# Reading a Nanobody Interface on a CR-type Domain

## The surface beneath the binder

The binder covers a patch where short strands expose a greasy, mostly hydrophobic face, while the loops around it carry several arginines. A good partner must therefore satisfy two neighbourhoods at once: one that favors nonpolar contact and one rich in positive charge. The patch belongs to a CR-type domain protein from Oscillatoriales; such cysteine-rich domains are best known from DnaJ-family chaperones, where they bind zinc.

Target: MTKQEPSTIGDTPTASLGERATPKTALTHVPCAYCRGTGKDRYQIMSPLSTCPVCHGRRSHELPSPVITCAYCRGTGASPIGARNPCLACGGKGVQGRSPESSPCKACGGTGRQGSTGFYCHPCHGSGRQS

The binder is a nanobody, numbered here sequentially along its chain rather than by an antibody scheme.

Starting design: QVQLVESGGGLVQPGGSLRLSCVDSRSSFNPIFMNWYRQAPGKERELVAALFSDGGTFYADSVKGRFTISRDNAKNTVYLQMRDLKPEDTAVYYCNLFYDRGEPTSPWGQGTQVTVSS

Folding the sequences together gives this model.
């Protein structure tokens, strides 16, 4: 039996002086890996002036903590098997939502990659960590 | 868990310069993203600058042209060179590093205070 409803009300959003960062849903800002923070289409597939297809010109991402480096693309945000595409595992952000305390994925040993194919490891979705 | 140590802050006059350092004690230092953030009293922590392992950089509009991020791998250190400092740059500055292969990110350090007196 889980009594989360009544007990959680007590300590949540009114974190007294810490309105800058929420207690359990803290957000983190990371630069957009695919465009390396430029906000422009890294490979200029459509035009040299095209906006980044990942961050849409925002240059960074605000994501729920915690995040870790995407093991599949190694933080580049670009697909390892087709560098002109955003990483299929992290969507181009270069990071994934995973606890840094999680253990390495048993299927890939932490590489985020599926054996000899080079595609992302499905059990961990390329993160390299247990989900 | 790895512990980051930020240093190099201090009190400086407007127009002055400071160089912040971020040292990570890991002997196999090889971060993928190296980020600097700042947090002024009553405000949210904001991303100020970032350095990618391939040399790409990001700067917030408020600091572009005045701040430079760099690294020295031999010393396991990331730097933030700040020039032409303004009162609005007053904040606690934090670094945060992301590592290869899904290794844990460094936890937040204590930060280093930068105060630009008008």

All structures and binding outcomes described here are computed, not measured.

In the starting model, binder F33 and F98 lie against target V95, and F98 also reaches V67. Binder L47, A50 and F52 cover the stretch around target P31. Binder D54 faces target R36 and R42, D61 pairs with R59, and D100 pairs with R74.

## CDR3 and CDR1 over the strands

Trial 1 tests Y99V in CDR3. In the incumbent, here the starting design, the backbone of Y99 hydrogen-bonds to target T69. The mutation is predicted to weaken binding, so Y99 stays. V99 keeps the same backbone bond, so the listed contacts do not explain the loss; the smaller, non-aromatic side chain may simply fill less space.

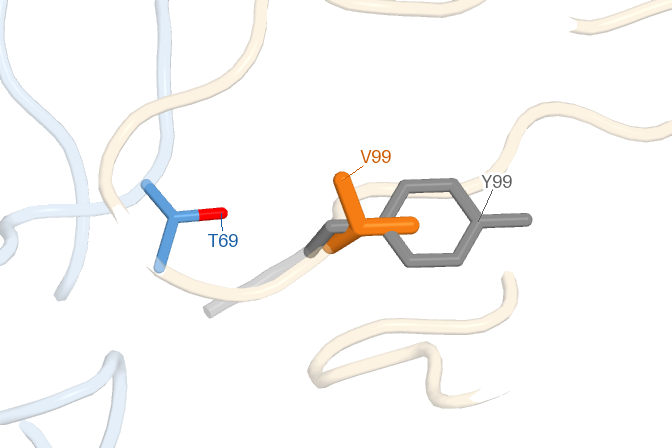
Y99V beside target T69, with the old side chain in gray, the new one in orange and the target in blue. Only one of the repeated predictions is pictured each time, with dashes for its possible hydrogen bonds; the text goes by what most predictions agree on, which may be fewer bonds.

Trial 2 turns to CDR1 with I32V. I32 rests against target G75. Predicted affinity is higher with valine, and I32V is carried forward. Yet V32 makes only light contact with target R74 and G75, so the gain does not come from any obvious new contact. Valine is slightly smaller, which may ease the fit.

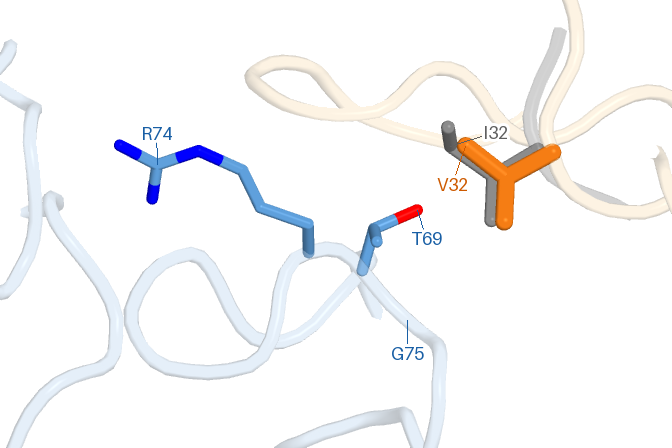
I32V near target T69, R74 and G75.

Trial 3 moves one residue along, to F33M. F33 sits against target V95. The mutation comes out ahead in the prediction and joins I32V in the incumbent. M33 now lies against target V30 and P31 instead. A plausible reason is that methionine's flexible, nonpolar side chain suits this hydrophobic stretch better than a rigid ring.

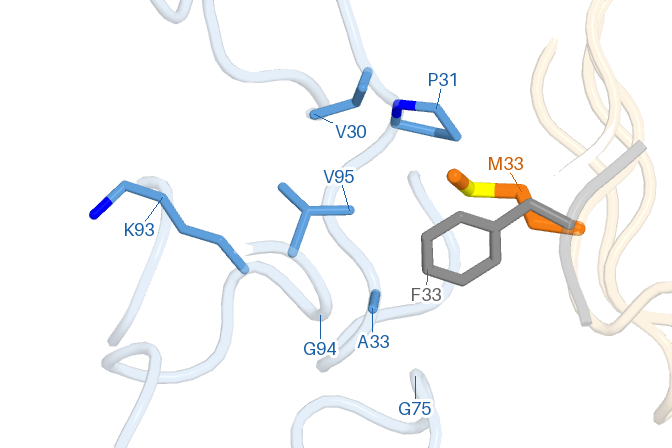
F33M among target V30, P31, A33, G75, K93, G94 and V95.

Trial 4 is F98Y, which adds a hydroxyl to a CDR3 ring lying against target V67 and V95. Predicted binding is essentially unchanged, and the incumbent keeps F98. Y98 retains both contacts, which suggests that the ring does the work and the hydroxyl adds little.

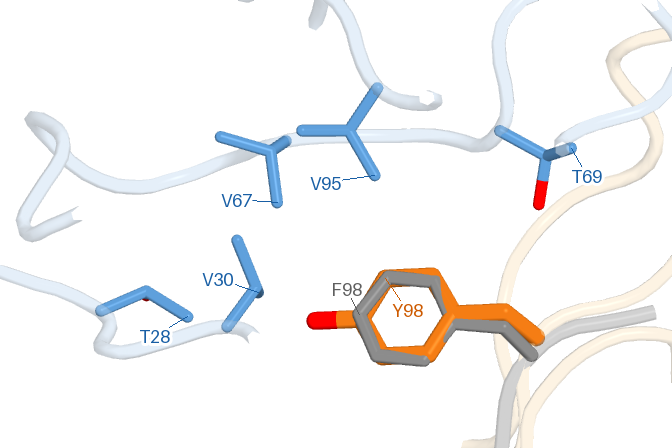
F98Y near target T28, V30, V67, T69 and V95.

## The arginine side and the central patch

Trial 5 brings D54H in CDR2. D54 lies against target R36 and forms salt bridges with both R36 and R42. The mutation is predicted to diminish binding and is dropped. H54 has a backbone hydrogen bond to R36 but no salt bridge, and neighbouring F58 loses its contact with target G37. Losing the negative charge may contribute, though the contacts cannot show how much.

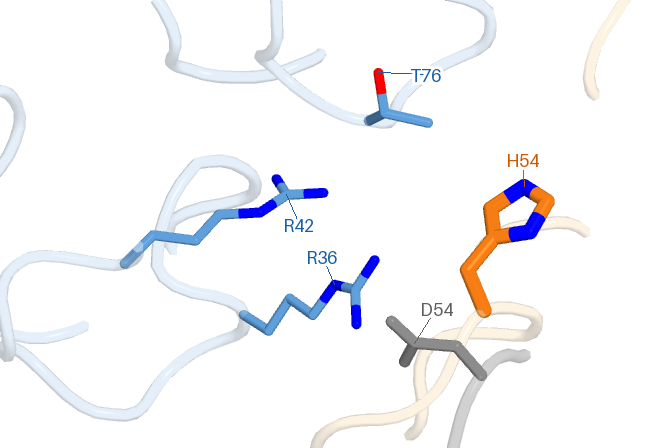
D54H facing target R36, R42 and T76.

Trial 6 combines M33Y/D100V/G102P. In the incumbent, M33 covers target V30 and P31, while D100 and G102 only graze R74 and R129, respectively. Predicted affinity is much lower, and none of the three mutations is kept. The new contacts look respectable: Y33 touches target A33 and G75 and its side chain hydrogen-bonds to the backbone of G75 and G94, V100 lies against R74, and the backbone of P102 bonds to R129. However, the methionine's contacts with V30 and P31 are gone, as is the D54 salt bridge to R42. Either loss may matter, but the trial cannot assign blame among its mutations.

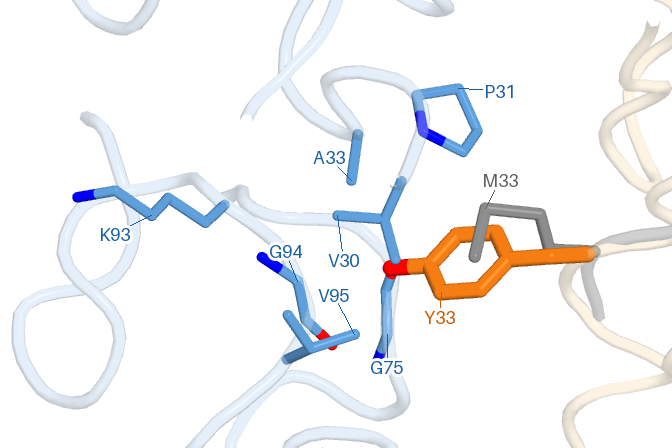
M33Y near target V30, P31, A33, G75, K93, G94 and V95.

## The outer stretch of CDR3

Trial 7 tests P104M. P104 rests on target P100. Predicted binding shows no real change, so the proline remains. M104 keeps the P100 contact, while D54 loses its salt bridge to target R42. One nonpolar side chain appears to replace another here without clear benefit.

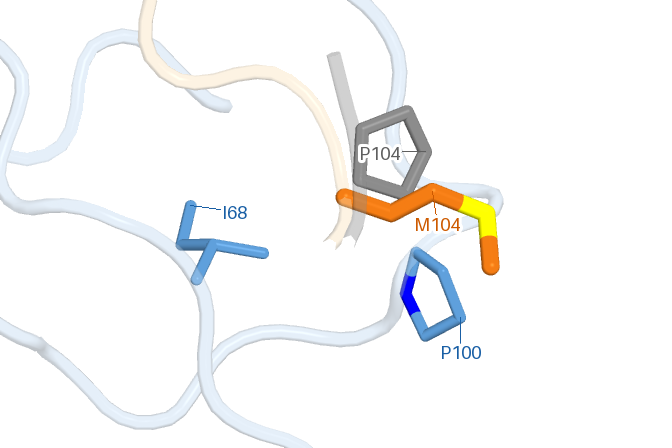
P104M beside target I68 and P100.

Trial 8 puts leucine at the same position, P104L, again starting from a proline that touches target P100. The prediction is level with the incumbent, which stands. L104 makes no steady contact with the target at all, suggesting that the P100 contact contributes little.

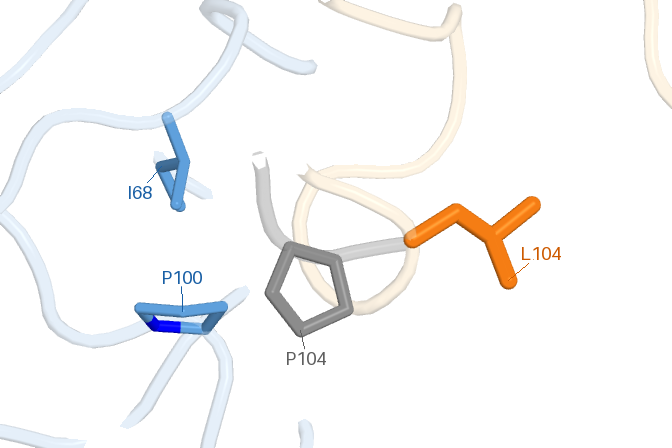
P104L beside target I68 and P100.

Trial 9 returns to position 99 with Y99F, removing only the hydroxyl from a residue whose backbone bonds to target T69. Predicted affinity stays about the same, and Y99 is retained. F99 keeps the backbone bond. Set beside the weaker Y99V, this points to the aromatic ring, not the hydroxyl, as the useful feature.

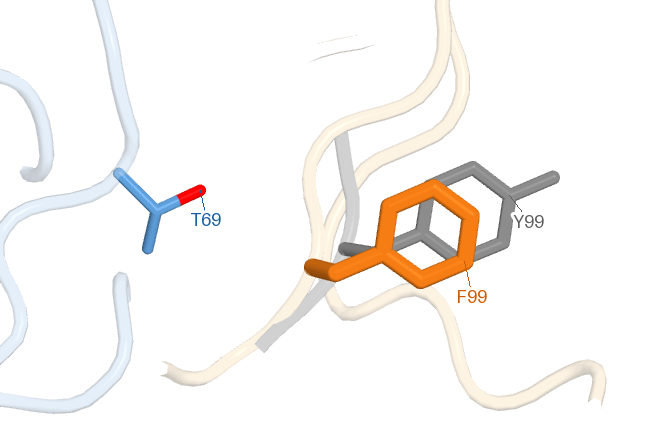
Y99F beside target T69.

## CDR2 over the loop

Trial 10 is D54R, a full charge reversal where D54 pairs with target R36 and R42. Intuition expects repulsion, yet predicted binding is about equal, and the incumbent keeps D54. R54 makes a backbone hydrogen bond to R36, and binder M33 loses its contact with V30. Since both salt bridges disappear without a clear penalty, lost charge pairing alone cannot account for the poorer result with D54H. The contacts leave that difference unexplained.

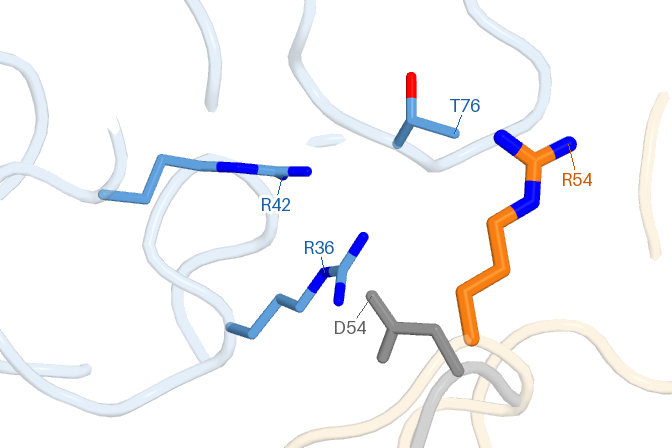
D54R facing target R36, R42 and T76.

Trial 11 tests F58L. F58 lies across target P31, G37 and R59. The mutation falls behind in the prediction, so F58 stays. L58 touches the same three residues, but binder Y37 loses its packing against H29 and L47 its contact with V30. Leucine's smaller, non-aromatic side chain probably supports this region less well.

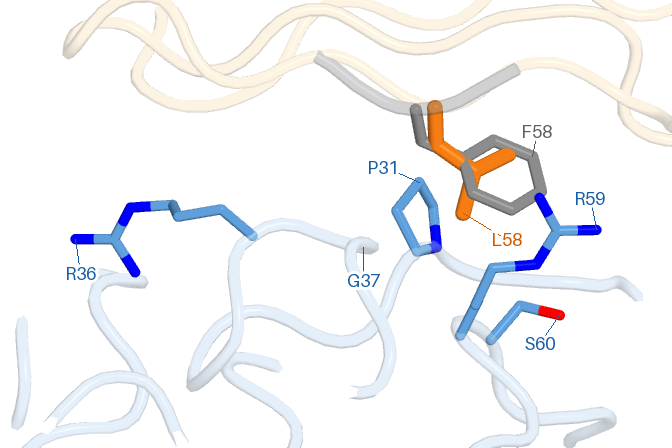
F58L over target P31, R36, G37, R59 and S60.

## The CDR3 arm beside R74 and R129

Trial 12 combines D100V/G102P/T105G. D100 and G102 graze target R74 and R129, while the side chain of T105 hydrogen-bonds to the backbone of V67. Together the mutations are predicted to boost binding, and all three join I32V and F33M in the incumbent. The binder shifts its pose: V100 lies against R74, P102 against I68, P100 and R129, and the backbone of G105 bonds to E101. The T105 bond and the D54 salt bridge to R42 are lost. Added nonpolar contact from V100 and P102 likely helps, but the three mutations' shares cannot be separated.

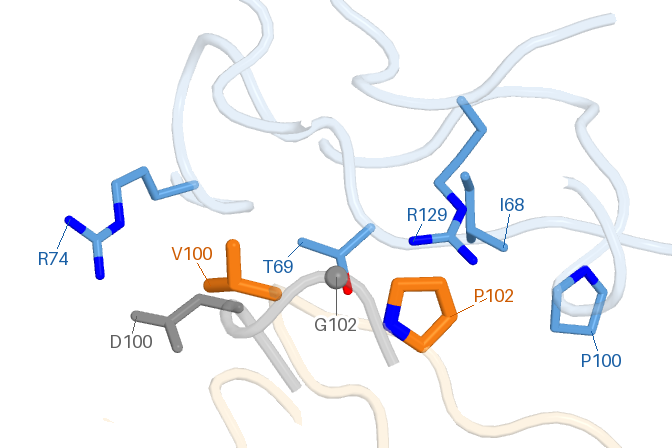
D100V and G102P near target I68, T69, R74, P100 and R129, with the old binder laid onto the new pose.

## CDR2 and CDR3 on the shared surface

Trial 13 combines F52Y/Y59N/P104F. F52 covers target P31, A33 and R36, the backbone of Y59 bonds to R59, and P104 brushes P100 and E101. Predicted binding is reduced, and the whole set is dropped. Y52 keeps its packing and adds side-chain hydrogen bonds to the backbone of P31 and C32; N59 keeps its backbone bond. F104, however, has no steady target contact, and G105 loses its bond to E101. That disturbance in CDR3 may outweigh the polar gain, though no single mutation can be blamed.

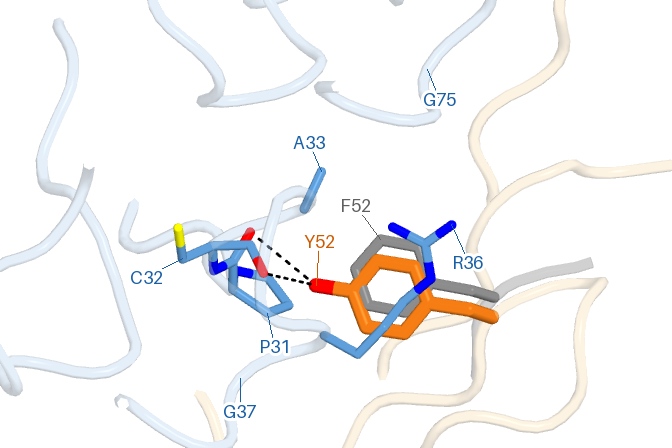
F52Y near target P31, C32, A33, R36, G37 and G75.

Trial 14 places a long, positive side chain at the edge of CDR2 with T57R. T57 only skims target R36. The predicted result is a tie, and T57 remains. R57 also makes only slight contact with R36, so the extra length and charge seem to find no useful partner.

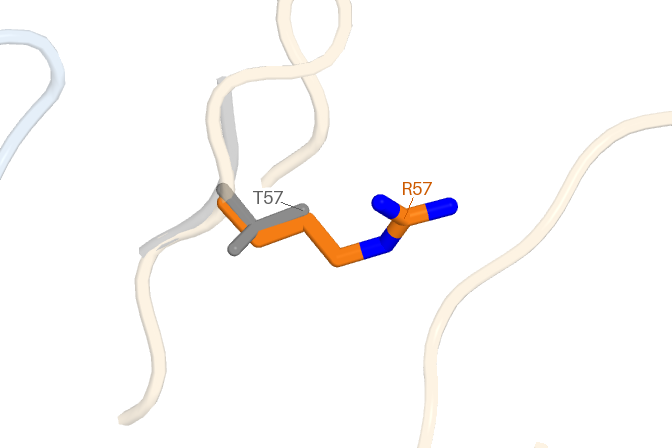
T57R at the edge of CDR2, with no target residue close enough to be drawn.

Trial 15 exchanges a ring for a branched aliphatic side chain, F98I. F98 lies against target V67 and V95. The mutation is predicted to weaken binding severely, and F98 stays. I98 holds V95 but trades V67 for T69, while M33 shifts from V30 to V95 and V100 loses R74. Because F98Y is tolerated, the likely problem is the loss of the broad aromatic ring.

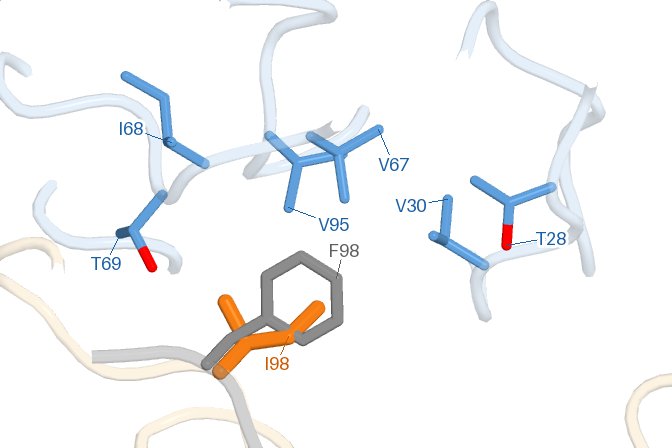
F98I near target T28, V30, V67, I68, T69 and V95.

Trial 16 strips position 59 down to a small side chain with Y59S. The backbone of Y59 bonds to target R59. Predicted affinity does not move appreciably, so Y59 is retained. S59 keeps that bond even though the pose shifts, consistent with a contact that depends little on the side chain.

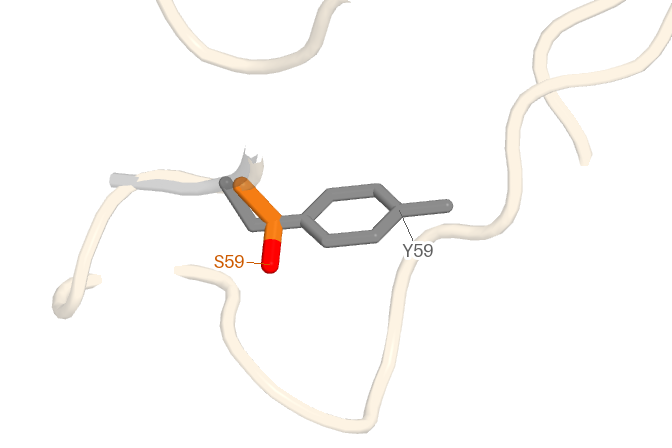
Y59S in CDR2, with no target residue close enough to be drawn.

## The assembled interface

The best design overall is the incumbent from trial 12, carrying I32V/F33M/D100V/G102P/T105G. Its predicted affinity is far higher than that of the starting design, although actual binding remains unknown.

Final design: QVQLVESGGGLVQPGGSLRLSCVDSRSSFNPVMMNWYRQAPGKERELVAALFSDGGTFYADSVKGRFTISRDNAKNTVYLQMRDLKPEDTAVYYCNLFYVRPEPGSPWGQGTQVTVSS

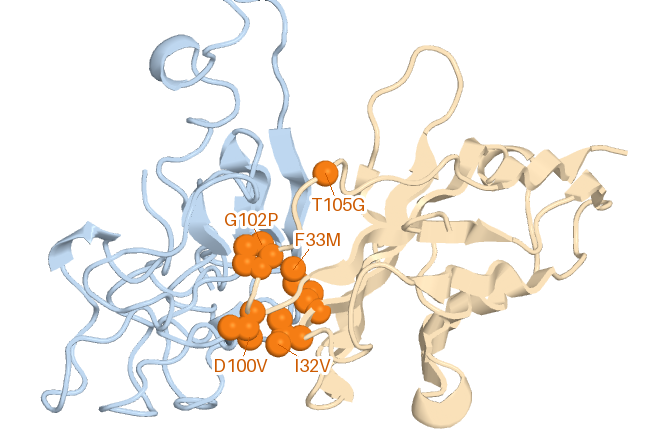
The whole final complex, with the target in pale blue, the binder in pale orange and the side chains changed from the start as orange spheres.

## What this target wants from a binder

The predictions favor broad nonpolar contact across the strands, anchored by aromatic rings. Position 98 needs a ring against target V67 and V95: phenylalanine and tyrosine serve, isoleucine does not. Position 99 also favors a ring, with or without a hydroxyl, and position 58 favors phenylalanine over leucine.

In CDR1, valine at 32 and methionine at 33 are preferred to the original residues. Tyrosine at 33 appears only in a poor combination, so its own effect is unsettled. Along CDR3, V100, P102 and G105 are favored as a set; their separate values are unknown.

Toward the arginines, charge is a weaker guide than it seems. D54 is a sound choice and histidine is worse, but arginine is tolerated. Positions 57, 59 and 104 accept the single changes tried, so they offer room for variation rather than clear gains.

What to avoid is trimming the rings at 58, 98 and 99 to aliphatic side chains, or assuming that an extra hydrogen bond guarantees an improvement: the combinations containing M33Y and F52Y both add such bonds and still fall behind in the prediction.